# Substitutions in a minibinder against an archaeal ferredoxin

The starting design is a helical minibinder of 74 residues that rests its first and third helices against ferredoxin from Candidatus Woesearchaeota archaeon.

Target: MAKKYKIVYNRTDCIGAGACATIYSQRWVMNSSDDRADLVGGKKVGSDPETWEVEFTEEELQSFLESAKVCPVEVIHIYELETGKKVC

Starting design: DEKKEIKEAKKALKDLVDFLKKIEKESKKDKKAKKFIEDLIKVIKKKIKNANPDIAKIYKAMIKILKYFLKKLN

This is the structural model for those sequences.
């Protein structure tokens, strides 16, 4: 089985730069109502801060990783699911 | 071609973010860093005029990021 990963995304602190959406548009879509990124396929797991998660497989790792690294406020984190190890 | 230009712009965005995070970490109210950011915003605004829509989106993201770091250096 392919390795699995998880996004943990703090939407509250997103400043709306839109870099993640330019890097990985299939998964990051800018919300015109509040200028924050929405995580396609994500599940809301908290409300203060508004926190979204999605599990994904190794196939998407490079794209998600690149999209997380261009966030100036570092609100997108990736963890290896089996080990809990923080990737970024 | 356009795909190559988009790929290069995405790399530039990534490099810019890495560079700005390093400057913020090492900067102690450096006036040269502030001026560099201000000048770079002007250059990128000019580049948007002739950019295709996909490249323009990347450049607009760069400007928003630059303005964010400019604010933090004050």

Binder helix 1 lies across the target's helical residues A19, I23 and V70, with binder K21 reaching the loop that carries C71, P72 and E74. Helix 3 covers target residues I15, G16, A17, A19, T22, P72 and V73. All structures here are computed, and every binding effect is a prediction drawn from them, not a measurement. Substitutions are always in the binder, and each variant is built on and compared with the best design so far.

## Variant 1

Q: The substitutions are K to R at position 10, which touches target I23, and I to Q at position 65, which touches target A17 and P72. Is predicted binding a gain, a loss or neutral?

A: A large loss, with no reliable placement on the target. Putting a polar amide against nonpolar side chains may be costly, though the two effects cannot be separated.

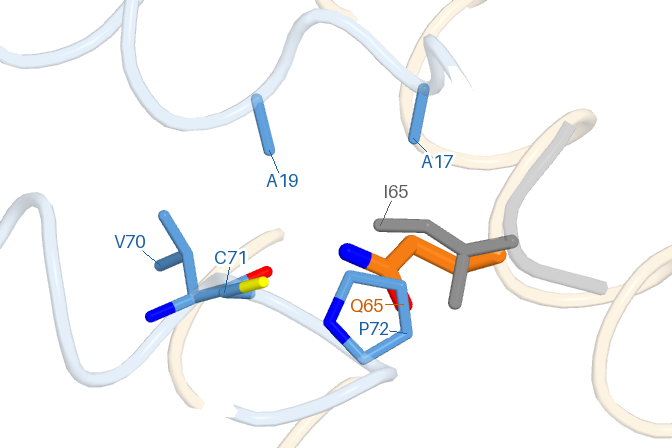
I to Q at position 65, overlaid on the earlier pose near target A17 and P72, with the old side chain gray, the new one orange and target residues blue. Only one of the repeated predictions is pictured each time, with dashes for its possible hydrogen bonds; the text goes by what most predictions agree on, which may be fewer bonds.

## Variant 2

Q: Binder K10 touches target I23, K14 touches target V70, and K21 bonds to target E74 and the C71 backbone. Do K to M at position 10, K to R at position 14 and K to L at position 21 compromise recognition?

A: Yes, predicted recognition suffers badly, and the binding arrangement becomes uncertain. Leucine can make neither the salt bridge nor the hydrogen bond of K21, a likely contributor.

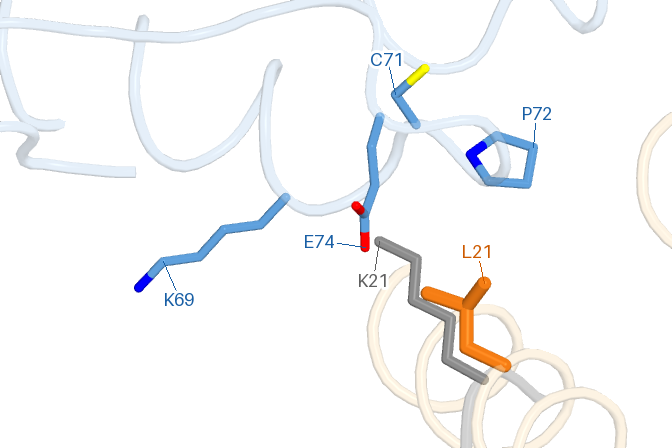
K to L at position 21, with target C71, P72 and E74.

## Variant 3

Q: This variant makes L to W at position 13, K to V at position 14 and F to Y at position 69. The old residues meet target A19 and I23, V70, and P72, respectively. Does it cost any binding?

A: Yes, much predicted binding is lost, and no dependable complex emerges. Tryptophan may be too bulky for the space leucine fills.

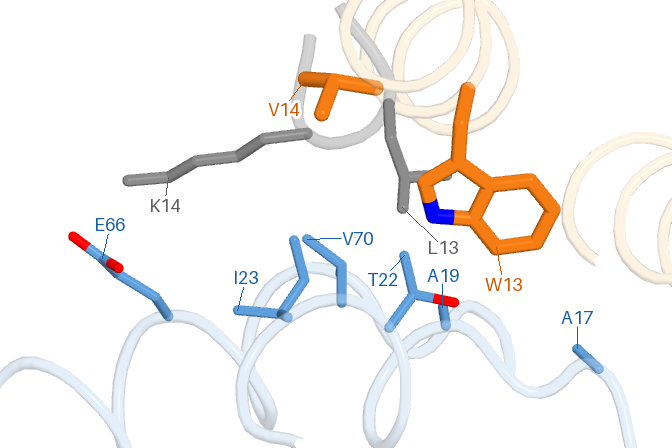
L to W at position 13 and K to V at position 14, with target A19, I23 and V70.

## Variant 4

Q: Binder K10 touches target I23, K64 hydrogen-bonds to the target G16 backbone, and I65 meets target A17 and P72. Are K to F at position 10, K to Q at position 64 and I to Y at position 65 expected to increase affinity?

A: No; a large decrease is expected, with the binder's placement unresolved. Glutamine may fall short of the target backbone, while the rings may crowd the interface.

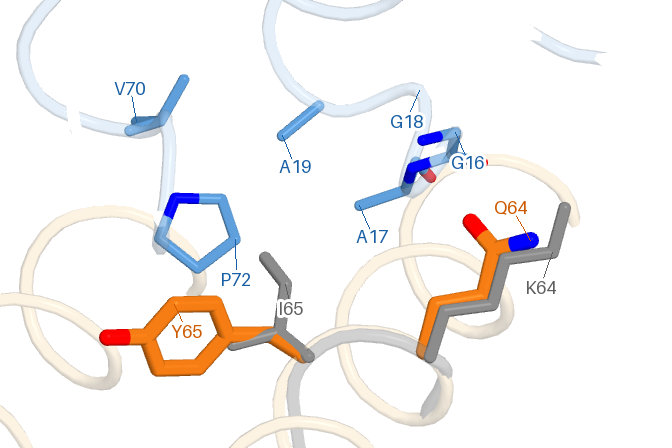
I to Y at position 65 and K to Q at position 64, overlaid on the earlier pose near target G16, A17 and P72.

## Variant 5

Q: Binder I58, A61 and F69 rest on target T22, A19 and P72, respectively. Do I to A at position 58, A to G at position 61 and F to M at position 69 count as gain, loss or neutral?

A: A large predicted loss, without a convincing docked structure. Trimming side chains probably removes packing, and glycine may also loosen helix 3.

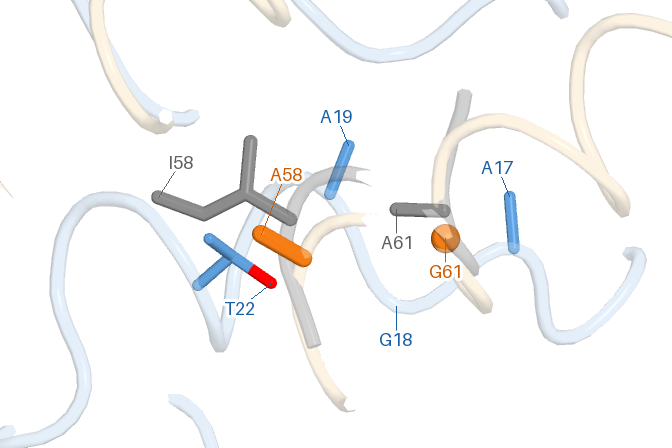
A to G at position 61 and I to A at position 58, with target A19 and T22.

## Variant 6

Q: Take L to E at position 13, I to Y at position 58 and I to V at position 65. The originals contact target A19 and I23, T22, and A17 and P72, respectively. Is recognition compromised?

A: Yes, severely in the prediction, which settles on no clear binding mode. One plausible cause is glutamate's charge facing a nonpolar patch.

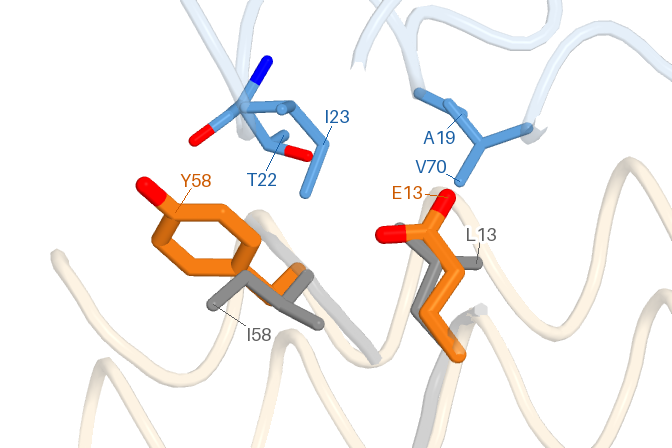
L to E at position 13 and I to Y at position 58, overlaid on the earlier pose near target A19, T22 and I23.

## Variant 7

Q: Binder L13 and A61 both touch target A19, while K64 meets target G16 and A17. Do L to A at position 13, A to P at position 61 and K to R at position 64 cost any binding?

A: Yes, predicted binding falls sharply, leaving no trustworthy contacts. Proline lacks the backbone hydrogen that a helix relies on and may distort helix 3.

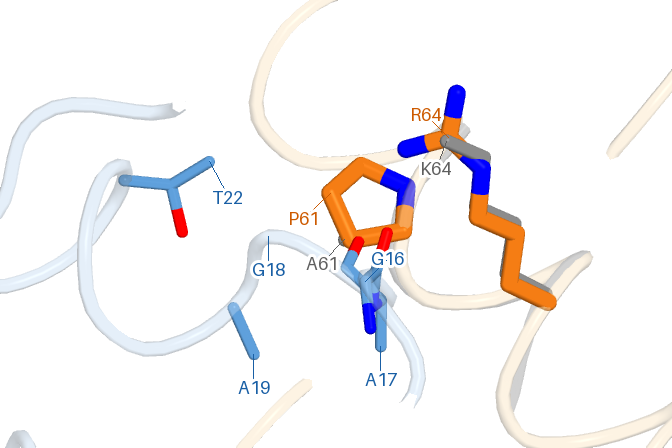
A to P at position 61 and K to R at position 64, overlaid on the earlier pose near target G16, A17 and A19.

## Variant 8

Q: Consider V to W at position 17, K to W at position 64 and I to Y at position 65. The old residues meet target V70, G16 and A17, and A17 and P72, respectively. Is affinity expected to rise?

A: No; a steep drop is expected, and the binder cannot be placed with assurance. Three large aromatic side chains may hold the helices away from the target.

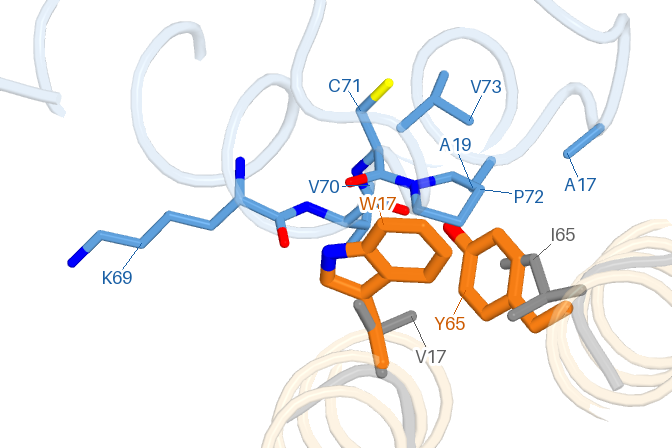
I to Y at position 65 and V to W at position 17, overlaid on the earlier pose near target A17, V70 and P72.

## Variant 9

Q: Binder I55 has no lasting target contact, while Y68 lies against target I15, P72 and V73. Are I to L at position 55 and Y to H at position 68 a gain, a loss or neutral?

A: A predicted gain, and both are carried forward. H68 touches only target I15, and binder I65 loses contact with target A17. These reduced contacts do not explain the improvement, and either substitution could be responsible.

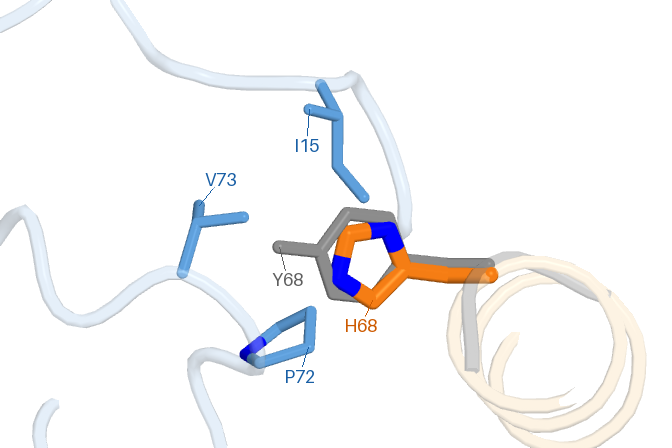
Y to H at position 68, with target I15, P72 and V73.

## Variant 10

Q: Binder K21 now hydrogen-bonds to the target's K69 and C71 backbones, packs against P72 and E74, and forms a salt bridge with E74. Binder K64 bonds to the target G16 backbone. Do K to R at position 21 and K to N at position 64 compromise recognition?

A: Yes, predicted recognition weakens. R21 keeps the polar bonds but loses the packing, while N64 touches target A17 and bonds to its backbone instead of G16's. Lysine's slender chain and reach may fit these loops better.

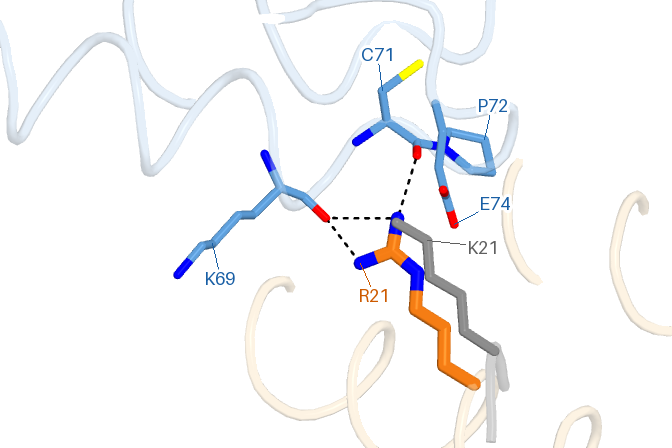
K to R at position 21, with target K69, C71, P72 and E74.

## Variant 11

Q: Binder K10, A61 and I65 touch target I23, A19 and P72, respectively. Is there a binding cost to K to M at position 10, A to I at position 61 and I to L at position 65?

A: Yes, a heavy predicted cost, with no well-defined complex. All the new residues are nonpolar, so shape may be the problem, perhaps isoleucine's bulk beside target A19.

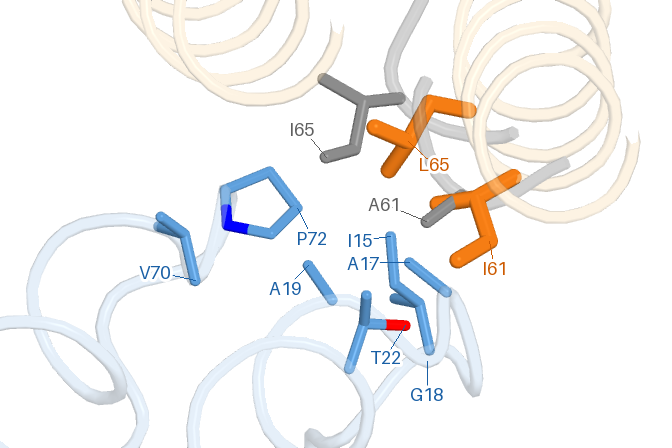
A to I at position 61 and I to L at position 65, with target A17, A19 and P72.

## Variant 12

Q: This variant has L to Y at position 13, K to R at position 64 and F to M at position 69. The originals meet target A19 and I23, G16 and A17, and P72, respectively. Should affinity increase?

A: No; a large decrease is expected, and the modelled docking is unreliable. Tyrosine may crowd the target helix, or arginine may fit poorly at the loop.

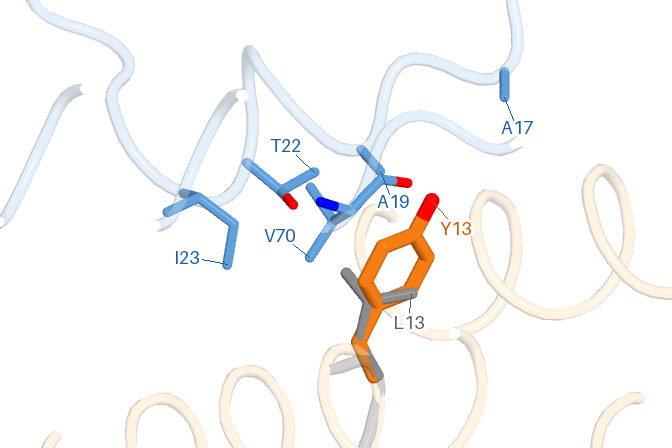
L to Y at position 13, overlaid on the earlier pose near target A19, T22 and I23.

## Variant 13

Q: Binder A61 touches target A19, and K64 meets target G16 and A17. Should A to I at position 61 with K to V at position 64 be labelled gain, loss or neutral?

A: A large predicted loss, with no secure placement. Valine's side chain cannot hydrogen-bond to target G16, and isoleucine may again be too large.

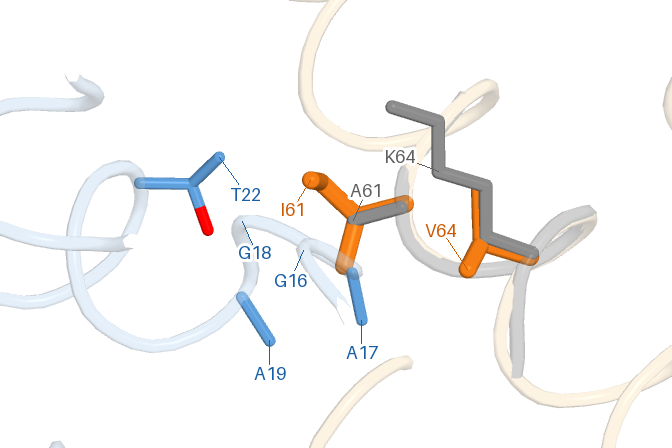
A to I at position 61 and K to V at position 64, overlaid on the earlier pose near target G16, A17 and A19.

## Variant 14

Q: Binder K14 touches target V70 and forms a salt bridge with E66, while binder K64 bonds to target G16. Do K to Y at position 14 and K to A at position 64 compromise recognition?

A: Yes, predicted recognition is far poorer. Y14 lies against target K69 and V70 without the salt bridge, and A64 retains target A17 without the hydrogen bond. Losing both polar links together is a plausible cause.

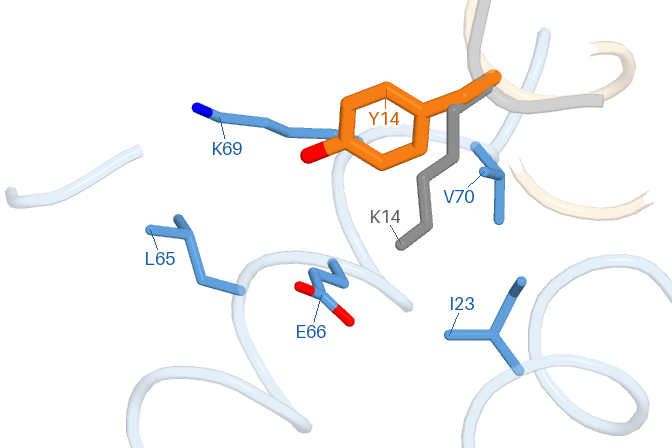
K to Y at position 14, with target E66, K69 and V70.

## Variant 15

Q: Binder K3 and K7 make no consistent target contact, and A61 touches target A19. Do K to N at position 3, K to R at position 7 and A to V at position 61 cost any binding?

A: No, predicted binding improves, and all three are kept. V61 touches target G18 as well as A19. Binder L13 shifts from target I23 to T22, and binder K14 packs against target I23 instead of E66, keeping its salt bridge. Valine may fill a small gap that isoleucine overfills, though its effect is not isolated.

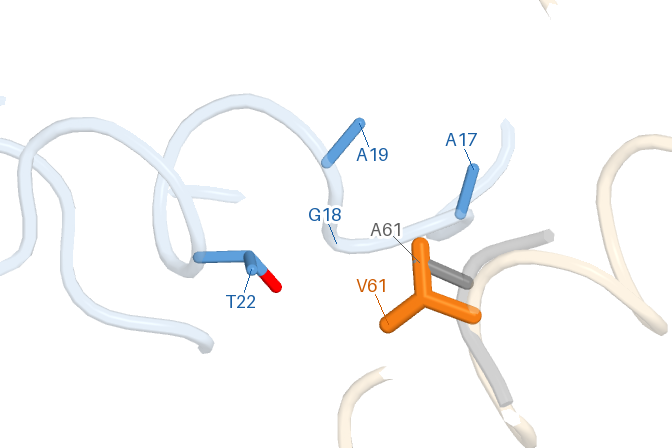
A to V at position 61, with target G18 and A19.

## Variant 16

Q: Binder I58 rests on target T22, and V61 on target G18 and A19. Are I to N at position 58 and V to M at position 61 expected to increase affinity?

A: No; a large decrease is expected, and no credible interface remains. Asparagine probably gives up nonpolar packing, while methionine may be too long for its space.

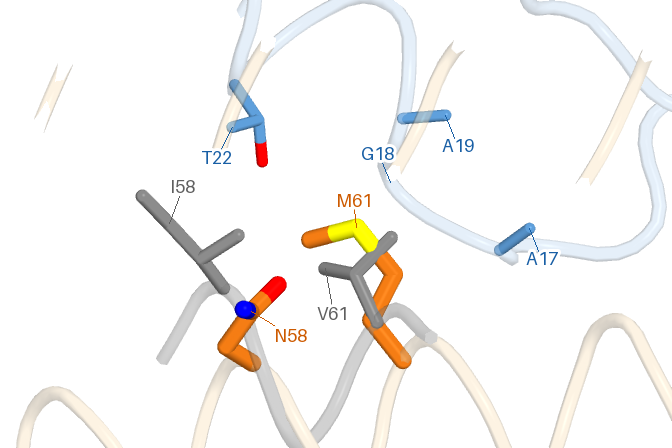
V to M at position 61 and I to N at position 58, with target G18, A19 and T22.

## Variant 17

Q: Binder K14 touches target I23 and pairs with E66, while binder E2 and K49 have no persistent target contact. Are E to L at position 2, K to M at position 14 and K to R at position 49 a gain, a loss or neutral?

A: A predicted gain, and all three are kept. M14 packs against target I23 and E66, so the salt bridge appears dispensable. A flexible nonpolar chain may suit this spot, although the other substitutions could contribute.

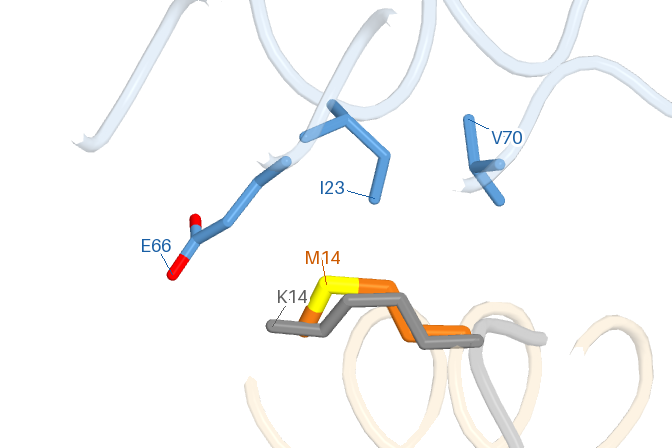
K to M at position 14, with target I23, E66 and V70.

## What the target wants from a binder

Variant 17 is the best design overall and is predicted to bind far better than the start. It combines the substitutions of variants 9, 15 and 17.

Final design: DLNKEIREAKKALMDLVDFLKKIEKESKKDKKAKKFIEDLIKVIKKKIRNANPDLAKIYKVMIKILKHFLKKLN

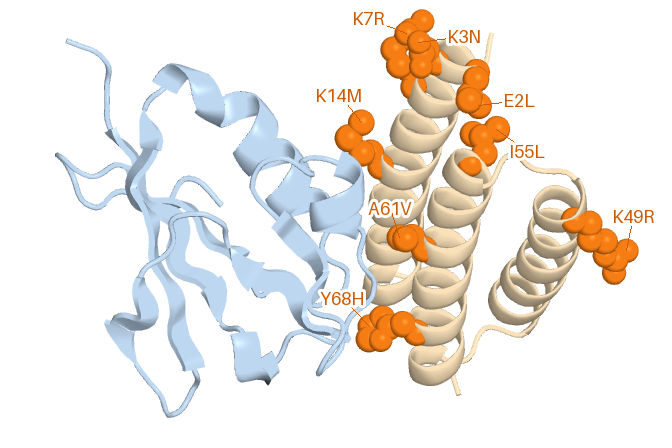
The final complex, with the target pale blue, the binder pale orange and side chains that differ from the start as orange spheres.

The predictions favor a closely fitted nonpolar core flanked by two lysines. Binder K21 reaches target E74 and the K69 and C71 backbones, and binder K64 reaches the target G16 backbone. Every variant replacing either fares worse, though always alongside other substitutions.

On helix 1, the favored design sets L13 against target A19, T22 and V70, V17 against target V70, and flexible K10 and M14 against target I23. On helix 3, it sets I58 against target T22, compact V61 against target G18 and A19, I65 and F69 against target P72, and H68 against target I15.

Since substitutions come in groups, the cautions are inferences. The predictions argue against large aromatics at binder positions 13, 17 and 65, charged or polar groups at 13, 58 and 65, and glycine, proline or anything larger than valine at 61.